# Swapping side chains on a minibinder for a Marinomonas HTH protein

The starting design is a 92-residue minibinder that lays two helices against a DNA binding HTH domain-containing protein from Marinomonas. Every structure and binding outcome here is computed, and none has been measured.

The target, possibly one domain of the protein: MKAWLCGLGEEEYASVSSILTFVGVEHSTSLTAFQLPDFVVLGEAVQSFELDEMIPVVSLNQSIDIVNCSHNVWLAPLPWRSQLLSSILKEIKQLHTFPQTSGVNLNLHVRHLEALLIRQALVSTQGVVSKAAQNLQIQRTTLIEKMRRYNIDKSEF

The starting binder: SFMEEKRGAERLERLILRLMAQLEALIAALEAEDAADEEQGPPEGETEEEARRRMRRRRRRIRMLKSLLQEAKQARTNLMIELFIAGLRALQ

In silico complex, binder last:
Amino acid sequence: MKAWLCGLGEEEYASVSSILTFVGVEHSTSLTAFQLPDFVVLGEAVQSFELDEMIPVVSLNQSIDIVNCSHNVWLAPLPWRSQLLSSILKEIKQLHTFPQTSGVNLNLHVRHLEALLIRQALVSTQGVVSKAAQNLQIQRTTLIEKMRRYNIDKSEF
Amino acid sequence: SFMEEKRGAERLERLILRLMAQLEALIAALEAEDAADEEQGPPEGETEEEARRRMRRRRRRIRMLKSLLQEAKQARTNLMIELFIAGLRALQ
């Protein structure tokens, strides 16, 4: 089991690392492109966090605001008792035994990329929609419909 | 299938990386314009107020492009996390 440690101060890291080492949980402060942690530990200084809703989060800050991920969050300020940590790890293991549905949602990622491309074109053309459409190699009417869909206003540029 | 999803995700990553490079180039170009204005001063015939408005518009565009660059970086990260999770499920 692997944990990503994010936003921890020196004393928090020392405590969390010692406890995770004792219970046999590998941990790192680095996230690599080919390694997905089983859960994340957020330091008390972290006031808000946004991550994939499939990754469980253990927050040392009880007042944290986690966007788009309300069901896989444990509020566990230090000091950690061994019984509490064991309960949390058991629940996290159960989530990984019964994984959430579906693989990569390419359609959502395509739409997000498209919105970014539209905004870049509008910045580059200072909000001139016809020039932005020409740069994107699409019809002006198509661009206007996509701007409505993504709630993009030319006056923002 | 997972292999089809992997191919599609890798294509999207390449497009996101291309967008990031374009954003970096645009930001660098606009920052170079700022440096040139500081060294050479405003063009002849431009009032002080006109110069301030032009510089404010350029600085605003730089901020917008930097925000888009951060969004593109997050989009790549989210895509790669989803692909990794999908890969783990395919191994089970």
């Amino acid at each position: 089991m692997k944990a990503w440690l994010c936003g921890l101060g020196e004393e928090e890291y020392a405590s969390v690392s010692s406890i995770l080492t004792f219970v046999g949980v590998e941990h790192s402060t680095s996230l690599t492109a080919f390694q997905l942690p089983d859960f994340v530990v957020l330091g008390e200084a972290v006031q808000s966090f946004e991550l994939d809703e499939m990754i469980p989060v253990v927050s040392l800050n009880q007042s944290i605001d986690i966007v788009n991920c309300s069901h896989n969050v444990w509020l566990a300020p230090l000091p950690w008792r061994s019984q509490l940590l064991s309960s949390i790890l058991k629940e996290i293991k159960q989530l990984h035994t019964f994984p959430q549905t579906s693989g990569v949602n390419l359609n959502l990622h395509v739409r997000h990329l498209e919105a970014l491309l539209i905004r870049q074109a509008l910045v580059s053309t200072q909000g001139v929609v016809s020039k932005a459409a020409q740069n994107l190699q699409i019809q002006r009417t198509t661009l206007i419909e996509k701007m409505r869909r993504y709630n993009i206003d030319k006056s923002e540029f | 299938s997972f292999m089809e999803e992997k191919r599609g995700a890798e294509r999207l990553e390449r497009l996101i990386l291309r967008l990031m490079a374009q954003l970096e180039a645009l930001i660098a170009a606009l920052e170079a314009e700022d440096a040139a204005d500081e060294e050479q001063g405003p063009p002849e015939g431009e009032t002080e107020e006109e110069a301030r408005r032009r510089m404010r518009r350029r600085r605003r565009r730089i901020r917008m492009l930097k925000s888009l660059l951060q969004e593109a970086k997050q989009a790549r990260t989210n895509l790669m996390i989803e692909l990794f999770i999908a890969g783990l499920r395919a191994l089970q």

Binder helix 1 runs Leu12, Leu15, Ile16, Leu19, Leu23 and Leu26 along a target helix, from His109 to Gln120. Binder helix 2 meets the same helix through residues including Met64, Leu65, Leu68, Glu71 and Leu79. Binder Glu5 and Glu82 hydrogen-bond to the backbone of the adjoining target loop.

Each mutant is compared with the parent, the best design so far. All swaps are in the binder.

## Glu5→Gln/Leu68→Ile

Glu5 touches target Gly103 and hydrogen-bonds to the backbone of target Val104, while Leu68 rests on target Arg119 and Gln120. What is the expected effect of Glu5→Gln/Leu68→Ile?

It is expected to enhance binding, and this mutant becomes the parent. Gln5 keeps the loop contacts, Ile68 lies against target Leu116 and Arg119, and binder Glu71 gains a salt bridge to that arginine. The nonpolar contact and charge pair may both help, but neither swap is tested alone.

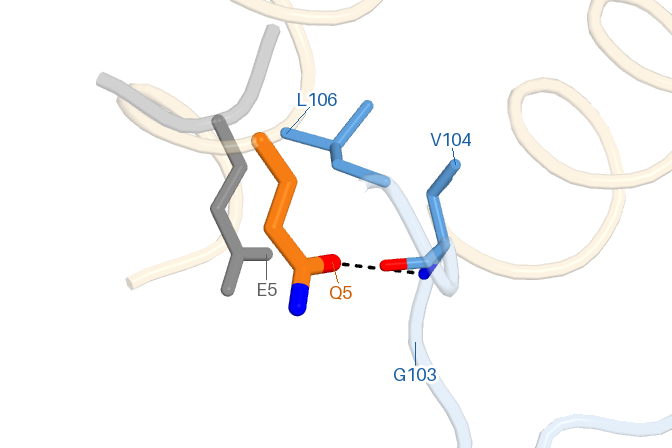
Glu5→Gln beside target Gly103, Val104 and Leu106, with the old side chain gray, the new one orange and the target's residues blue. In every panel, a dashed line is a polar contact in that particular model; only those that persist from model to model count as bonds in the text.

## Glu82→Ile

Glu82 touches and hydrogen-bonds to target His109. Should we expect Glu82→Ile to boost binding?

No, expect a decline, so the parent stays. In a shifted pose, Ile82 contacts target Val104 and His109, and binder Arg89 reaches target Met54. Isoleucine's side chain cannot hydrogen-bond, and the added packing apparently does not compensate.

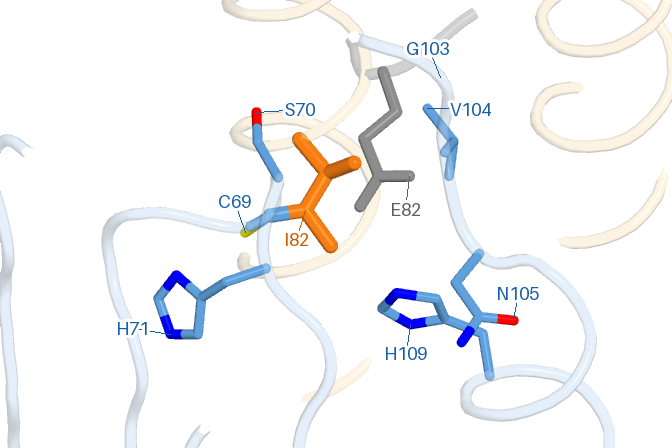
Glu82→Ile with target Val104, Asn105 and His109.

## Arg60→Lys/Ile68→Met

Arg60 hydrogen-bonds to the backbone of target Glu156, and Ile68 meets target Leu116 and Arg119. Does Arg60→Lys/Ile68→Met make a weaker binder?

Yes, it is predicted to be weaker and is dropped. Lys60 only grazes target Glu156, while Met68 leaves target Leu116 to lie along Arg119, Gln120 and Val123. Lysine's shorter reach or the lost leucine contact could be responsible.

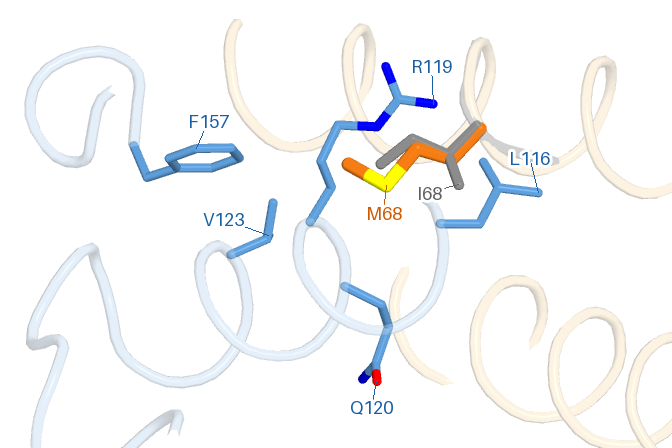
Ile68→Met among target Leu116, Arg119, Gln120 and Val123.

## Leu15→Gly/Thr77→Arg

Leu15 leans on target Leu113, and Thr77 has no lasting contact with the target. What is the impact of Leu15→Gly/Thr77→Arg on binding strength?

Computed binding strength increases, and both swaps carry forward. Gly15 scarcely reaches target Leu113 and Arg77 finds no steady partner, but the binder resettles with its Gln5 against target Val104. Glycine usually costs packing and helix stability, so the contacts do not readily explain the gain.

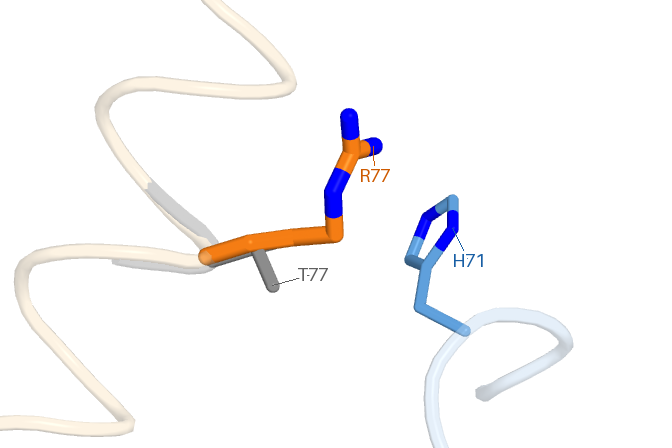
Thr77→Arg with target His71.

## Glu10→His

Glu10 makes no consistent target contact. Can the Glu10→His mutant out-bind the parent?

No, it is predicted to tie, and the parent stays. The pose moves and His10 hydrogen-bonds to the backbone of target Gly24. That bond may only replace one with water.

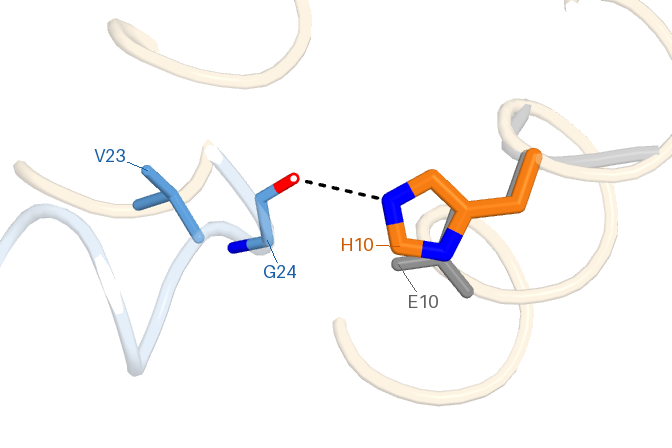
Glu10→His with target Val23 and Gly24.

## Glu82→Val/Ala86→Met

Glu82 sits against target Val104 and His109, hydrogen-bonding to that histidine and the backbone of target Asn105. Ala86 touches target Gly103. How does predicted affinity change with Glu82→Val/Ala86→Met?

Predicted affinity falls, and neither swap is kept. Val82 merely brushes target Met54 and His109, and Met86 has no steady contact. As the pose shifts, binder Gln5 and Leu83 lose their packing against target Val104, and binder Leu79 leaves target His109. As with Glu82→Ile, the missing hydrogen bonds are a likely cause, though Met86 may contribute.

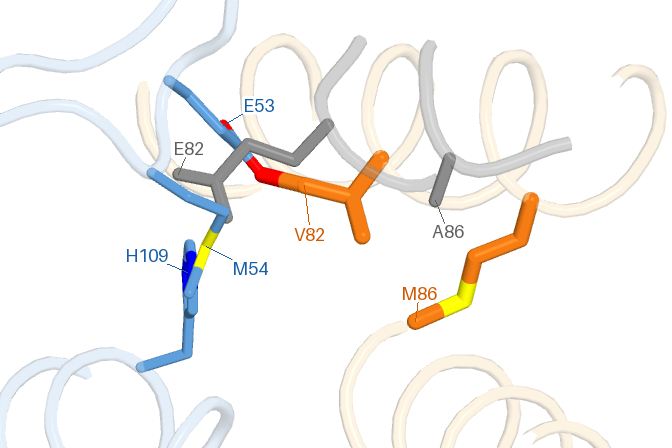
Glu82→Val/Ala86→Met with target Glu53, Met54 and His109.

## Leu79→Ala/Leu91→Met

Leu79 rests against target His109, while Leu91 has no regular partner on the target. What effect is expected from Leu79→Ala/Leu91→Met?

It is expected to diminish binding greatly, so the parent stands. Ala79 still touches target His109 in an altered pose, and Met91 stays unengaged. Losing leucine's bulk against the ring is the likelier cause, although the swaps are not separated.

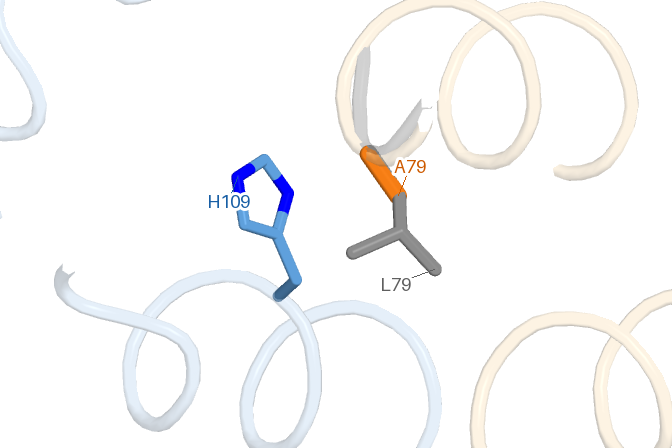
Leu79→Ala beside target His109.

## Leu12→Ile

Leu12 contacts target His109, Val110 and Leu113. Should we expect a boost from Leu12→Ile?

Yes, a boost is predicted, and this mutant becomes the parent. Ile12 keeps target His109 and Val110 and trades Leu113 for Leu106. Branching closer to the backbone may fit this largely nonpolar patch better.

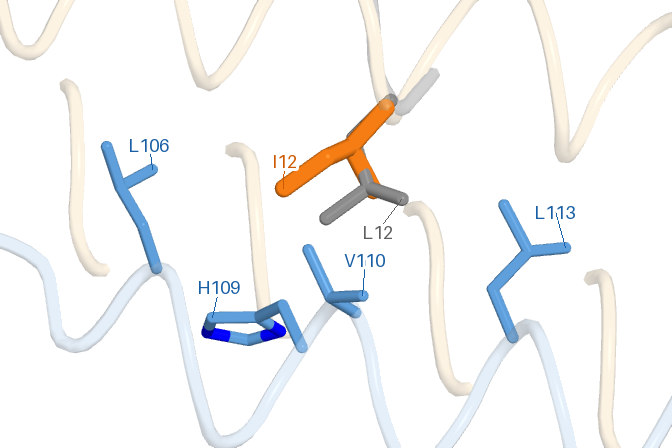
Leu12→Ile among target Leu106, His109, Val110 and Leu113.

## Glu24→Arg/Gln74→Val

Neither Glu24 nor Gln74 steadily touches the target. Does Glu24→Arg/Gln74→Val weaken binding?

No, modelled binding is about unchanged, and the parent is retained. Both new side chains also stay out of the interface, which probably explains the tie. Binder Asn78 gains a hydrogen bond to target His96 without evident benefit.

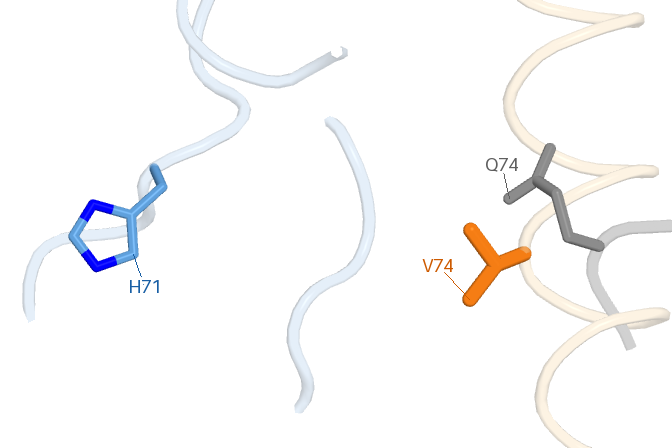
Gln74→Val with target His71.

## Gln22→Leu

Gln22 only skims target Gln120. What does Gln22→Leu do to binding strength?

Computed strength is essentially unaffected, and the swap is not kept. Leu22 makes fuller contact with target Gln120, but leucine may gain little from so polar a partner.

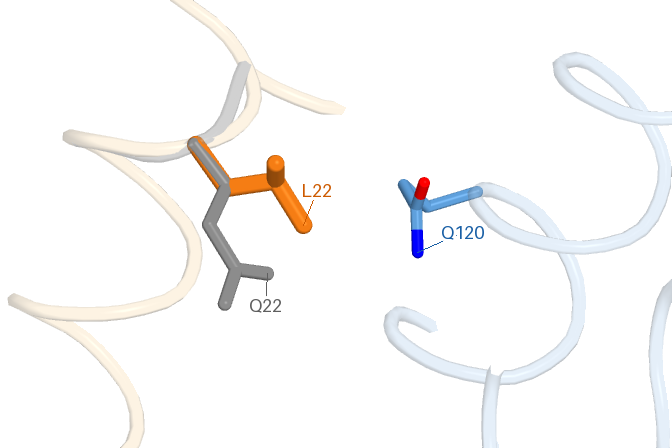
Gln22→Leu beside target Gln120.

## Gln74→Val/Ala75→Ser

Gln74 has no firm target contact, and Ala75 lightly touches target His109, His112 and Leu116. How does predicted affinity respond to Gln74→Val/Ala75→Ser?

Predicted affinity holds about steady, so the parent remains. Val74 is unengaged and Ser75 just brushes the two histidines, suggesting that its hydroxyl finds nothing useful to bond with.

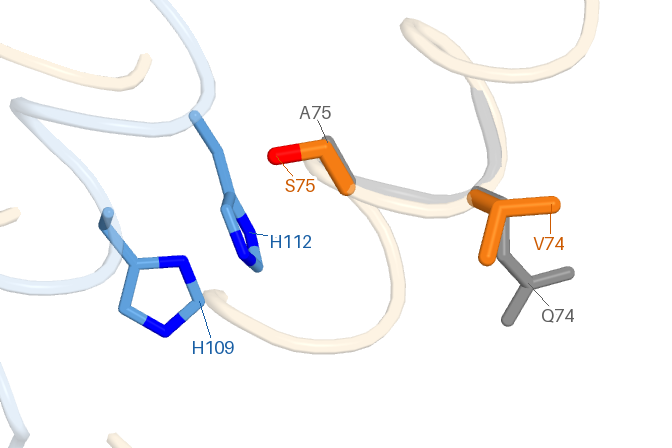
Gln74→Val/Ala75→Ser with target His109 and His112.

## Leu65→Pro

Leu65, within helix 2, lies against target Val123. Can the Leu65→Pro mutant out-bind the parent?

No, it is predicted to fall far short and is discarded. The mutant cannot be placed reliably on the target, so its contacts are unknown. Proline lacks the backbone NH needed for helical hydrogen bonding and probably disrupts the helix.

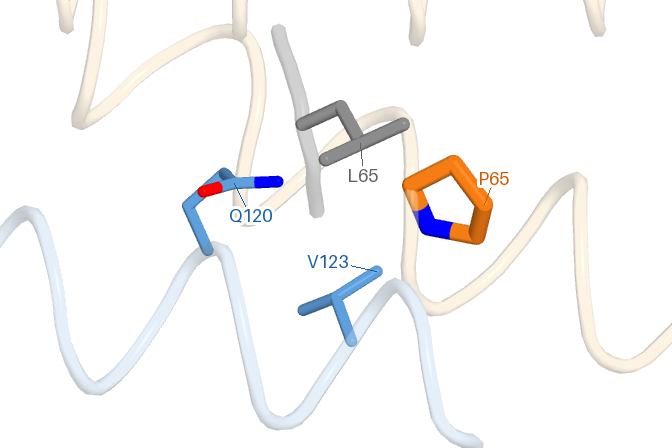
Leu65→Pro, laid onto the parent's pose, with target Gln120 and Val123.

## Arg77→Glu/Leu83→His

Arg77 has no steady target partner, while Leu83 presses against target Val104. What is the expected effect of Arg77→Glu/Leu83→His?

It is expected to diminish binding, and the parent stays. Glu77 remains free and His83 hardly reaches the valine, though the changed pose brings binder Ala86 onto target Gly103. A polar ring probably suits valine less than leucine does, but the charge reversal could also matter.

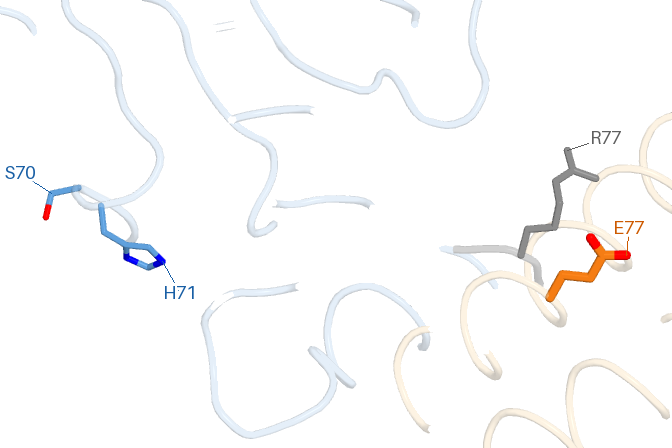
Arg77→Glu with target Ser70 and His71.

## Gln22→Ser

Gln22 makes only glancing contact with target Gln120. Should we expect Gln22→Ser to boost binding?

No, expect little change, and the parent is kept. Ser22 touches the same residue just as faintly. With leucine also tying, this position seems to contribute little.

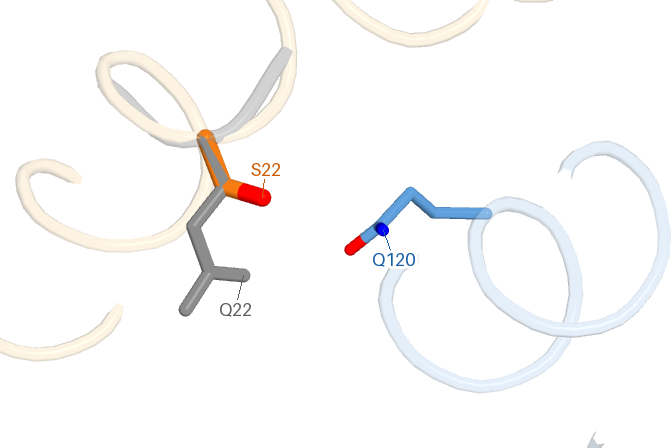
Gln22→Ser beside target Gln120.

## Leu65→Met

Leu65 sits on target Val123. Does Leu65→Met make a weaker binder?

No, predicted binding is much the same, and the swap is not adopted. Met65 spans target Val123 and Ser124, while binder Leu26 loses target Gln120. Unlike proline, methionine suits a helix, so it plausibly does leucine's job.

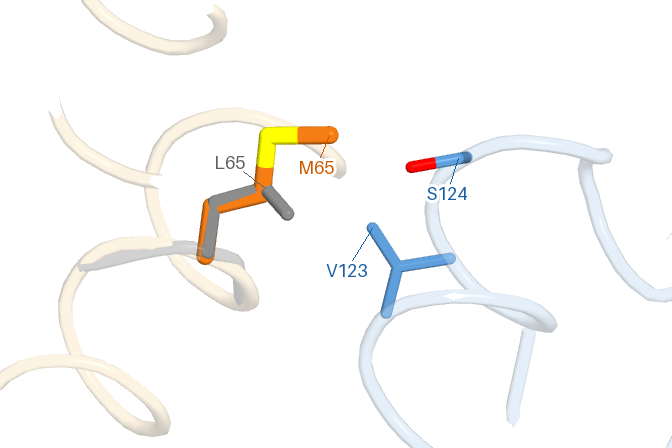
Leu65→Met with target Val123 and Ser124.

## Ala9→Tyr/Arg77→Asn

Ala9 grazes target Leu106, and Arg77 lacks a lasting contact. What is the impact of Ala9→Tyr/Arg77→Asn?

Modelled binding strength decreases, so both swaps are dropped. Tyr9 meets target Leu106 and His109, and Asn77 is unengaged. The pose shifts, and binder Gln5 loses its hold on target Gly103 and Val104, hydrogen bond included. The large ring may push the binder off this loop, though Asn77 could share the blame.

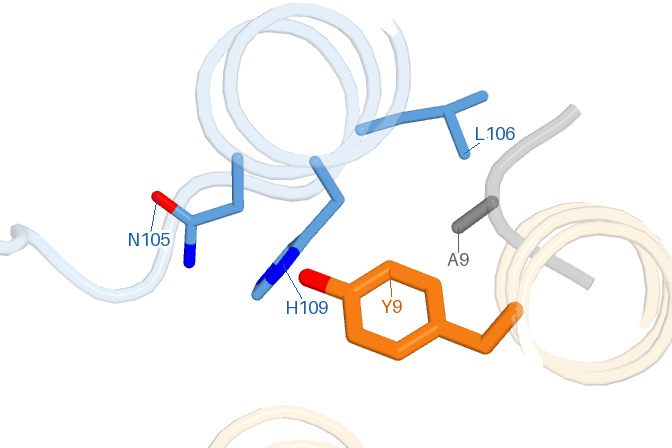
Ala9→Tyr with target Asn105, Leu106 and His109.

## Leu88→Phe

Leu88 makes no persistent target contact. How does predicted affinity change with Leu88→Phe?

Predicted affinity holds roughly steady, and the parent stays. Phe88 finds no regular partner either, so its ring presumably adds nothing to the interface.

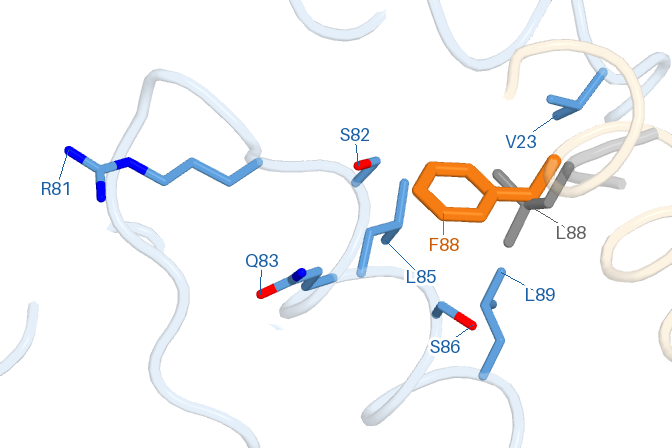
Leu88→Phe with target Val23, Ser82, Leu85 and Leu89.

## Leu19→Lys/Glu71→Arg

Leu19 nestles among target Leu116, Leu117 and Gln120. Glu71 touches target Leu116 and forms a salt bridge with target Arg119. Can the Leu19→Lys/Glu71→Arg mutant out-bind the parent?

No, it falls far short in the prediction and is not kept. Lys19 retains target Leu117 and hydrogen-bonds to Gln120 but loses Leu116, and Arg71 puts positive charge against target Arg119. In the shifted pose, binder Ala72 and Ala86 gain contacts while binder Ile16, Leu26 and Arg61 lose packing. Repulsion and a charge in a nonpolar patch are both plausible causes.

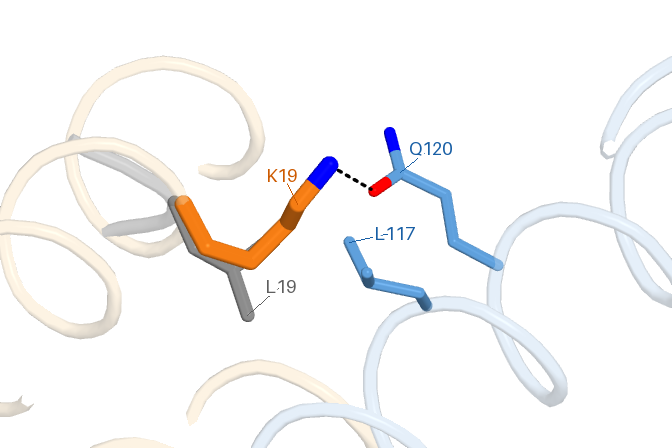
Leu19→Lys with target Leu117 and Gln120.

## The resulting design

The best design carries Glu5→Gln/Leu12→Ile/Leu15→Gly/Leu68→Ile/Thr77→Arg. It is predicted to bind far better than the start, with a confidently modelled interface. Its contacts now include binder Ile81 on target Met54, binder Phe84 on target Leu36, Met54 and Ile55, and a hydrogen bond from binder Arg89 to the backbone of target Thr101.

Its sequence: SFMEQKRGAERIERGILRLMAQLEALIAALEAEDAADEEQGPPEGETEEEARRRMRRRRRRIRMLKSILQEAKQARRNLMIELFIAGLRALQ

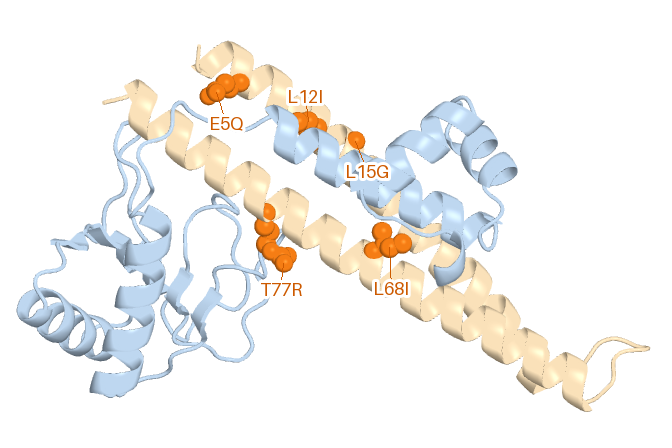
The whole final complex, with the target pale blue, the binder pale orange and the side chains that differ from the start as orange spheres.

## What does this target want from a binder?

The predictions favor nonpolar side chains along the target helix from Leu106 to Val123. On the binder, that means isoleucine at 12, leucine or methionine at 65 and, judging from paired swaps, Leu19, Ile68 and Leu79. They also favor Glu82 hydrogen-bonding to target His109 and, less certainly, binder Glu71 opposite target Arg119 and binder Gln5 and Leu83 against target Val104. Binder Gly15 and Arg77 are favored as a pair, for unclear reasons.

Swaps at binder positions 10, 22, 24, 74, 75 and 88 make little predicted difference. The predictions disfavor proline at 65 and a nonpolar replacement for Glu82. Paired swaps also caution against bulk at 9, positive charge at 19 or 71, a small side chain at 79 and a polar one at 83.